The target is heme-degrading monooxygenase HmoA from Pseudonocardiaceae.

Target sequence: MSTAECEPETTGRVKVLLWCRYPENGEPREIEQLFDRIGDLLRGTPGLLGSELLVSLSMPGCFAVLSEWASRAEFEVWEQGSEHRSLTAGMRPFQDPLRMPKFDVLLVSRESDGAWPDGREVVPP

Starting nanobody: DVQLQASGGGSVQAGGSLRLSCVASQNISDFGRVGWYRQVPGSQRERVALIVLDLTTYAGSVEGRFTISRDNAKNSIYLQMNNLKPEDSAVYYCRAENWNYYWGQGTQVTVSS

In silico complex, binder last:
Amino acid sequence: MSTAECEPETTGRVKVLLWCRYPENGEPREIEQLFDRIGDLLRGTPGLLGSELLVSLSMPGCFAVLSEWASRAEFEVWEQGSEHRSLTAGMRPFQDPLRMPKFDVLLVSRESDGAWPDGREVVPP
Amino acid sequence: DVQLQASGGGSVQAGGSLRLSCVASQNISDFGRVGWYRQVPGSQRERVALIVLDLTTYAGSVEGRFTISRDNAKNSIYLQMNNLKPEDSAVYYCRAENWNYYWGQGTQVTVSS
């Protein structure tokens, strides 16, 4: 029986997914402006690789904020900081009140690109 | 379960100023979207000014004359109204939003020519 312990849980990139809905009396540009402002406020945050505002094409009125972090630990340092509380308060009116959990932290376990590998060569008959 | 109390309304001549206040029963920093609306009899409430995070927006008819602000230490939202016009006469309501939304009771503003 193997006794090896070789699974470091917190060493990969993570994605943080927040599902949202357009507020009843809000304007469409309101969420875009909020997303851009939060992006400006987060510039330079250790471990933050980027974020995206995603509009659902299958569920009208729904959108998501997807951020990517170099590690779970760096996301958790930011999450426990004081500036996180004010930024999440800004997002609360746009969060779907019926979703649980309100956001999800997902480890990137594998990834694949769609490109052909370099060096592939067709040999003539 | 959140109470909002609006005050500061009154009568003023055109060109005058008023400052509206709205005090929340809970920590106002928990509300990411706060604002002021107004209503004349027979019409729907119309948006006057909003704060979302640190972004402010105004109805075109009040831009440059009204300033919305919030003071989290006092659990308060304010509307400074300068250069008032008779068409600004209305009942003014504050509104605060987190996952839910809450309205204050109105405060009457009357601007005479």

All structures and outcomes here are computed predictions, and none has been confirmed by experiment.

The first mutant was G32Y+L55F (numbering is sequential along each chain). The binder's Gly32 had grazed target Ala89, Gly90 and Pro93, while its Leu55 lay against target Gln33 and Arg37. The binder bearing these changes was predicted to underperform the starting design. It could not be placed reliably, so crowding by the added rings is only a guess.

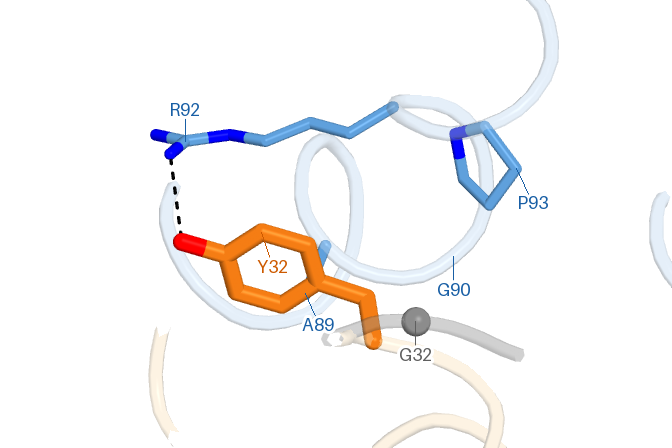
G32Y is shown with the old side chain gray, the new one orange, and target Ala89, Gly90, Arg92 and Pro93 blue. These views use one predicted model apiece and draw its polar contacts as dashes; the description keeps to bonds found in a majority of the models.

L53I+R95M+N98R replaced a leucine resting on target Leu34 and Leu87, an arginine brushing target Asn25, and an asparagine brushing target Arg92 and Pro93. What this did, basically, was reduce predicted binding. No dependable pose emerged to show which change was responsible.

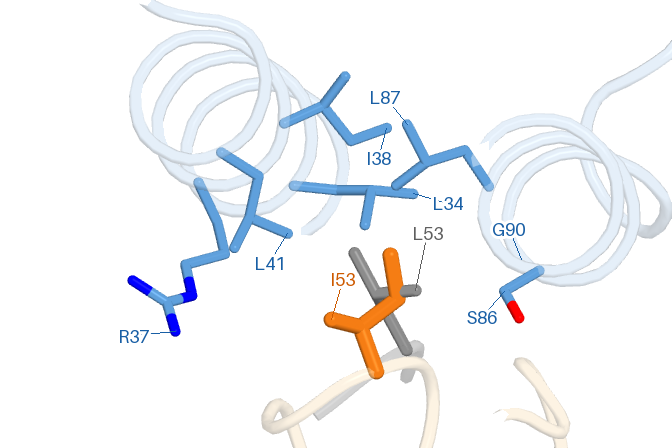
L53I is shown among target Leu34, Ile38, Leu41 and Leu87.

E97D+Y101W altered CDR3, where Glu97 had leaned on target Pro93 and Tyr101 had just reached target Glu24. Here's what the pair did to this binder: it raised predicted affinity greatly, and both changes were kept. Asp97 stayed on target Pro93, while Trp101 spread over target Arg21, Pro23 and Glu24 and hydrogen-bonded to the Pro93 backbone. Binder Tyr37 and Arg95 also gained hydrogen bonds to the target's backbone. The indole's broad face and NH donor probably suited this spot, though neither change was tested alone.

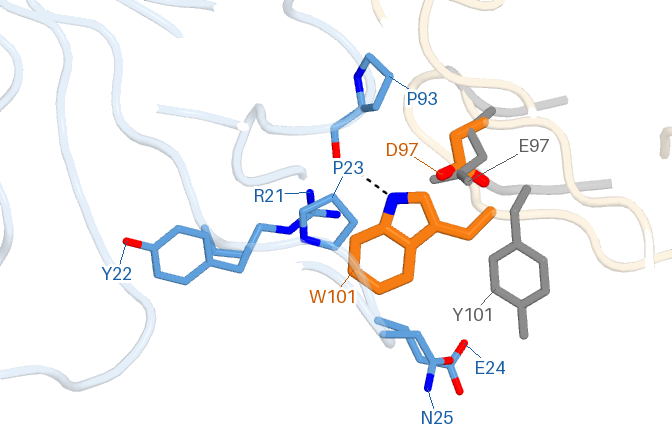
E97D+Y101W is shown with target Arg21 through Asn25 and Pro93.

In R95V+W101I, the outgoing arginine had bonded to the backbone of target Glu24, and the tryptophan had covered target Arg21, Pro23 and Glu24. Modelled binding came out far weaker than for the best design so far. The pose shifted, leaving Val95 without a steady partner and Ile101 against target Arg92. Binder Arg33 lost its salt bridge to target Glu30 and approached the like charge of Arg92. The smaller, nonpolar side chains probably could not hold the target loop.

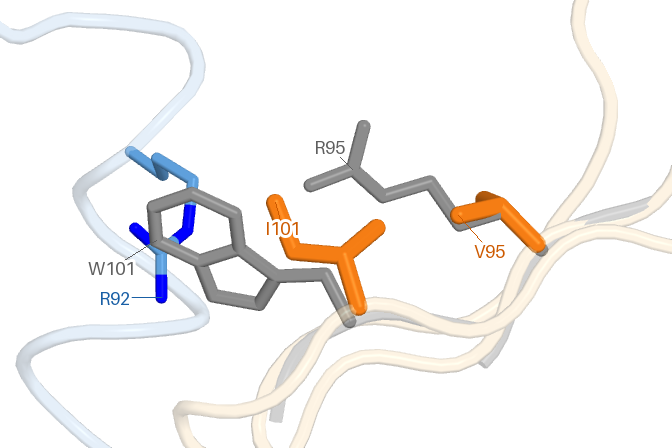
R95V+W101I is shown near target Arg92, with the old binder overlaid on the new pose.

D54E+W99Q changed an aspartate salt-bridged to target Arg37 and a tryptophan lying against target Arg92 and Lys102. For this mutant, the interface was predicted to bind worse. Glu54 kept the bridge, but Gln99 only skimmed target Arg21 and Arg92, and binder Val52 left target Leu34. Lost packing may have been the cost in this pose.

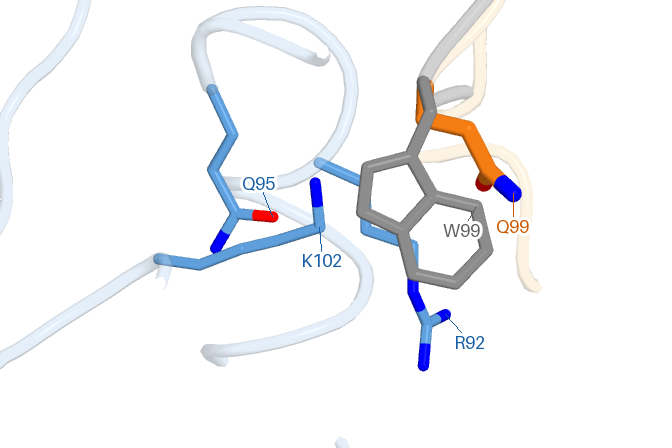
W99Q is shown with target Arg92, Gln95 and Lys102.

R33K+D54Y replaced binder Arg33, which had paired with target Glu30 and touched Pro23, Pro93 and Phe94, and binder Asp54, the partner of target Arg37. The binder bearing both fell far short of the best design so far in the prediction. Its placement was uncertain. Tyrosine cannot supply aspartate's charge, but the lysine may have contributed too.

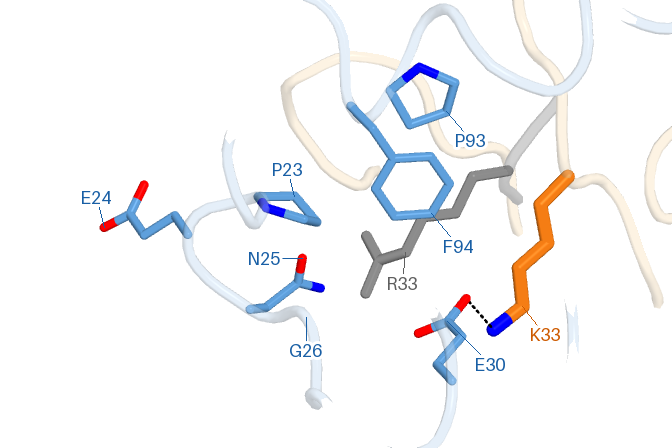
R33K is shown with target Pro23, Glu30, Pro93 and Phe94.

R33W+W99D again removed the arginine paired with target Glu30, this time along with the tryptophan on target Arg92 and Lys102. Basically, this cut predicted binding sharply. The nanobody took a different pose, with Trp33 on target Ala89 and Pro93 and Asp99 making no lasting contact. Offering an acid to a basic patch apparently did not ensure a salt bridge.

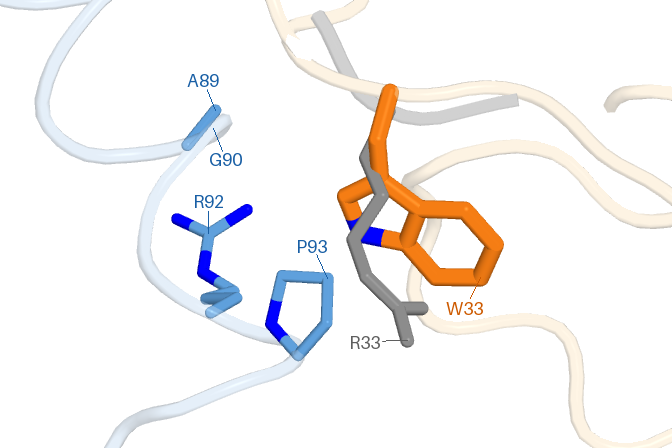
R33W is shown with target Ala89, Gly90, Arg92 and Pro93, with the old binder overlaid on the new pose.

L53W+T57F enlarged two CDR2 residues: Leu53 had sat on target Leu34, Leu87 and Gly90, and Thr57 had grazed target Gln33. Computed binding came out stronger than for the best design so far, and both changes were carried forward. Trp53 kept leucine's partners, added target Arg37, Ile38, Leu41 and Ser86, and hydrogen-bonded to Ser86. Phe57 lay against target Glu30 and Gln33. Burying more of the helical surface probably helped, though the share of each ring is unknown.

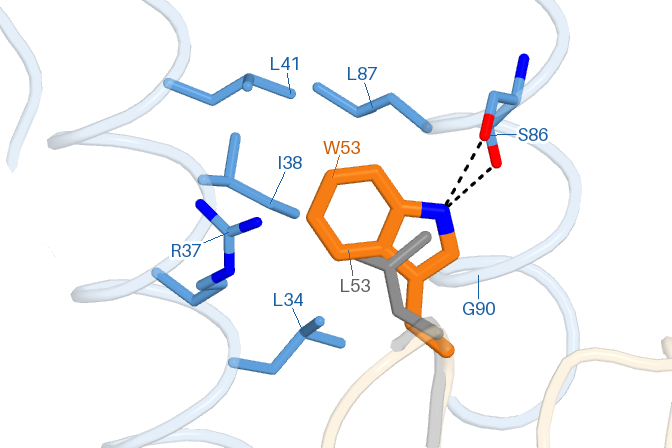
L53W is shown among target Leu34, Arg37, Ile38, Leu41, Ser86 and Leu87.

Next came R33M+W99S+W101Y. Binder Arg33 had contacted target Pro23, Pro93 and Glu30; Trp99 had rested on target Arg92, Pro97 and Lys102; and Trp101 had covered target Arg21, Pro23 and Glu24. The resulting interface was predicted to bind better, making this the best design so far. Met33 touched target Pro93, while Ser99 and Tyr101 made only glancing contacts. The pose shifted, and framework Arg47 now lay on target Pro23 and hydrogen-bonded with Asn25. That new grip may explain the gain better than any one new side chain does.

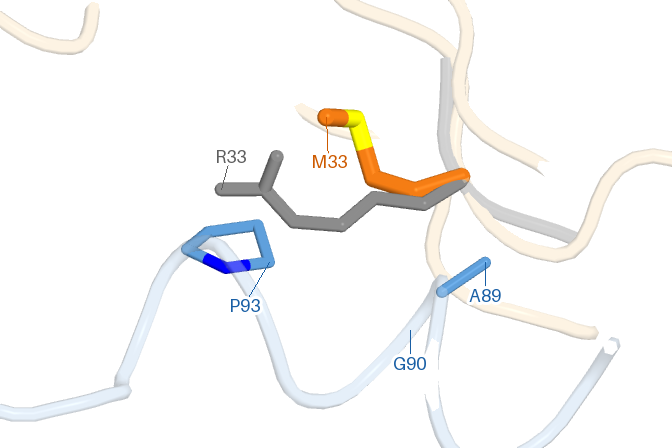
R33M is shown with target Ala89, Gly90 and Pro93, with the old binder overlaid on the new pose.

D54N+L55V changed two residues that had pressed against target Arg37, the aspartate also forming a salt bridge. Here's what that did: it lowered predicted affinity greatly. No trustworthy pose was found. Losing the negative charge is a plausible cause, though the shorter valine could also have mattered.

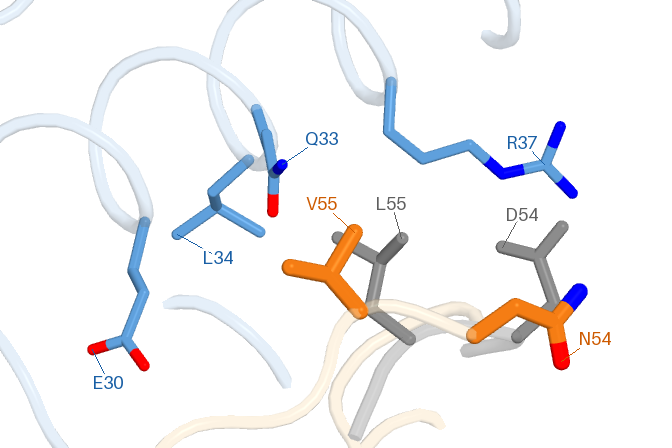
D54N+L55V is shown with target Glu30, Gln33, Leu34 and Arg37.

G32S+V52G replaced a glycine skimming target Ser86, Ala89 and Gly90 and a valine seated on target Gly90. The binder bearing them was predicted to underperform the best design so far by a wide margin. It had no reliable placement; removing the valine may have left a gap or loosened CDR2.

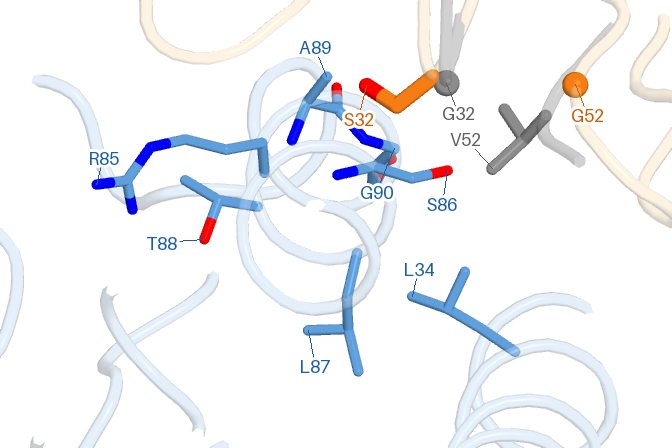
G32S+V52G is overlaid on the earlier design's pose, with target Leu34 and Arg85 through Gly90.

M33Y+S99Y+Y101F replaced the methionine on target Pro93, a serine brushing target Arg85 and Arg92, and a tyrosine brushing that same Arg92. What it did, basically, was reduce modelled binding. Tyr33 touched target Gly90 and Pro93, Tyr99 engaged target Arg85 and Arg92, and Phe101 found no steady partner. Binder Trp53 lost target Met91 and binder Asp97 lost target Ala89, so the added bulk may have disturbed the fit elsewhere.

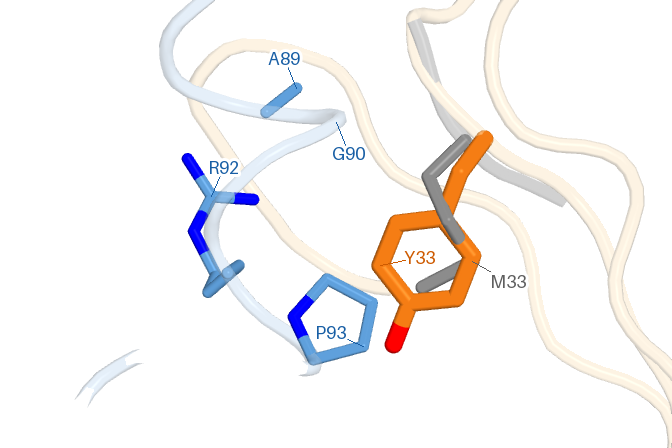
M33Y is shown with target Ala89, Gly90, Arg92 and Pro93.

F57Y+S99N changed the phenylalanine lying on target Glu30, Leu34 and Phe94 and the serine near target Arg85 and Arg92. Predicted binding came out far weaker than for the best design so far. Tyr57 hydrogen-bonded to the backbone of target Glu30 but left Leu34, while Asn99 engaged both target arginines. Binder Arg47 lost hydrogen bonds to target Asn25 and its salt bridge to Glu30. Accommodating the hydroxyl may have unseated that framework grip.

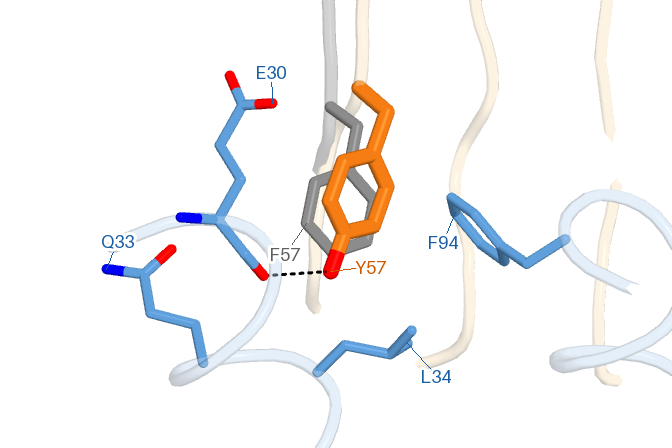
F57Y is shown with target Glu30, Gln33, Leu34 and Phe94.

W53I+S99E replaced the same serine and the tryptophan nestled among target Leu34, Arg37, Ile38, Leu41, Leu87, Gly90 and Met91. For this mutant, the interface was predicted to bind about as well as before, and the changes were not adopted. Ile53 retained only target Leu87, Glu99 leaned on target Arg85, and binder Val52 picked up target Leu34. The contacts do not readily explain the tie: either the tryptophan mattered less than it appeared to, or the new contacts compensated.

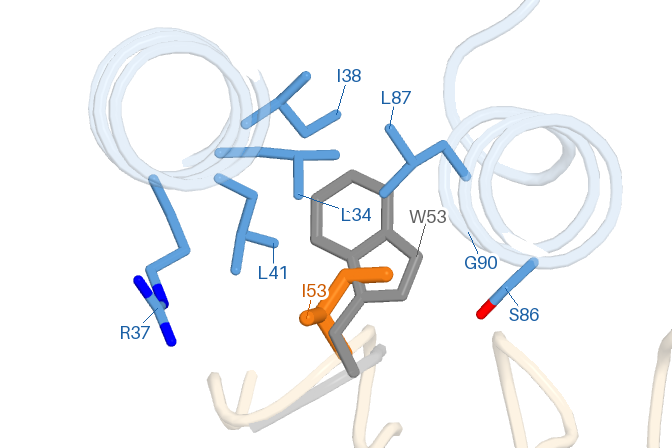
W53I is shown among target Leu34, Ile38, Leu41, Leu87 and Gly90.

D30N+L55N changed an aspartate grazing target Ser86 and the leucine alongside target Arg37. Here's what happened to this binder: its predicted affinity dropped steeply. With no dependable pose, one can only suspect that a polar amide covered the arginine's aliphatic stem poorly.

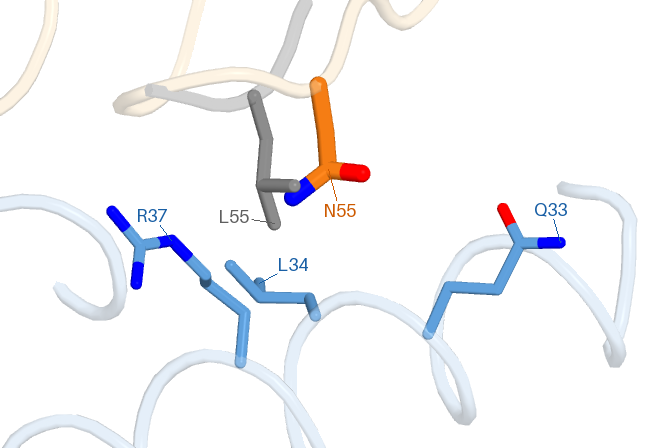
L55N is shown with target Gln33, Leu34 and Arg37.

In G32E+F57S+Y58F, the glycine had skimmed target Ser86, Ala89 and Gly90, the phenylalanine had covered target Glu30, Leu34 and Phe94, and the tyrosine had brushed target Asn25 and Glu30. This binder was predicted to trail the best design so far by a long way. Glu32 met target Ser86 and Ala89, but Ser57 hardly reached the target, Phe58 had no stable contact, and binder Arg47 lost its hydrogen bonds to target Asn25. Losing the ring at binder position 57 probably contributed.

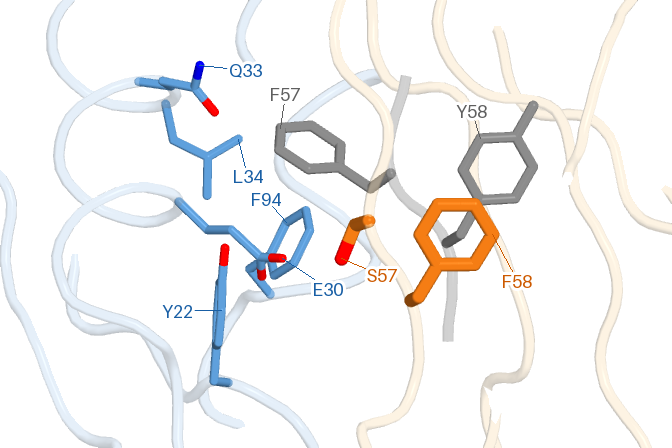
F57S+Y58F is shown with target Tyr22, Glu30, Leu34 and Phe94.

D54E+N98Q lengthened the aspartate paired with target Arg37 and an asparagine whose backbone had bonded to target Arg92. Basically, this reduced computed binding. Glu54 preserved the salt bridge, while Gln98 lost the hydrogen bond and only grazed target Arg85, Ser86, Ala89 and Arg92. That loss is a possible cause, but both mutants containing D54E fared worse, so the longer acid remains a suspect.

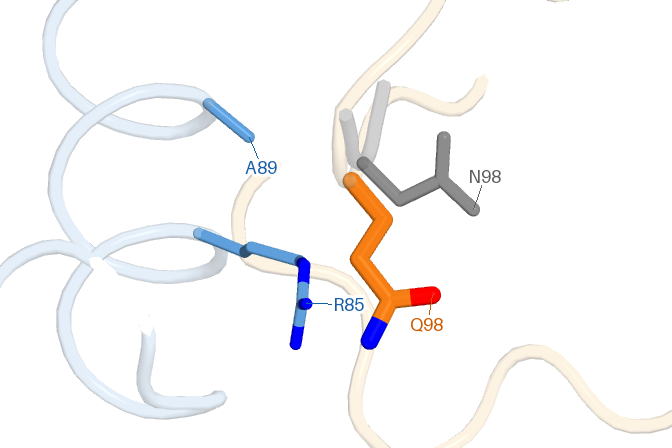
N98Q is shown with target Arg85 and Ala89.

Y58D+D97S replaced the tyrosine near target Asn25 and Glu30 and an aspartate that had touched target Ala89 and salt-bridged to Arg92. Modelled binding came out weaker than for the best design so far. Ser97 traded the bridge for a hydrogen bond to the backbone of target Ala89, Asp58 brushed the acidic target Glu30, and binder Ala59 and Gly60 let go of target Asn25. Poorer charge matching at either site could account for it.

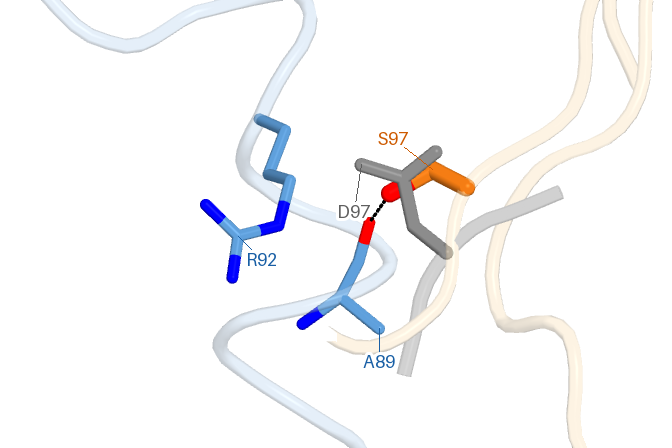
D97S is shown with target Ala89 and Arg92.

The best design overall carried R33M+L53W+T57F+E97D+W99S, with position 101 back at its original tyrosine. It was predicted to bind far better than the start, with a confidently modelled interface.

Final nanobody: DVQLQASGGGSVQAGGSLRLSCVASQNISDFGMVGWYRQVPGSQRERVALIVWDLTFYAGSVEGRFTISRDNAKNSIYLQMNNLKPEDSAVYYCRADNSNYYWGQGTQVTVSS

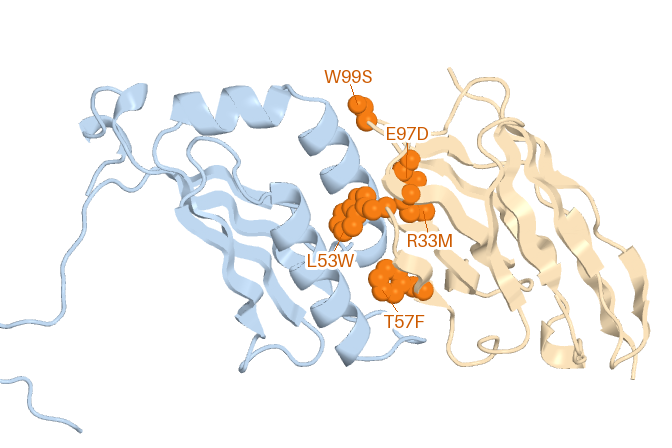
The whole final complex is shown with the target pale blue, the binder pale orange, and side chains that differ from the start as orange spheres.

The predictions favor a binder that covers the hydrophobic face of the target's helices and pairs with the charges around it. In CDR2, that means Phe57 over target Leu34 and Phe94, Val52 on target Gly90, and Asp54 with Leu55 against target Arg37. Binder position 53 suits a hydrophobic residue: tryptophan made the broadest contact, although isoleucine together with Glu99 did about as well. Elsewhere, the favored design has Met33 on target Pro93, Asp97 paired with target Arg92, and framework Arg47 holding target Asn25 and Glu30. In that pose, binder positions 99 and 101 need no tryptophan.

Since every mutant combined changes, the warnings for single positions are inferences. The predictions argue against removing the charge at binder position 54 or 97, replacing its Leu55, enlarging its Gly32, or putting a hydroxyl-bearing residue at 57. They also disfavor new contacts that come at the expense of the framework's hold on the target's Asn25 loop.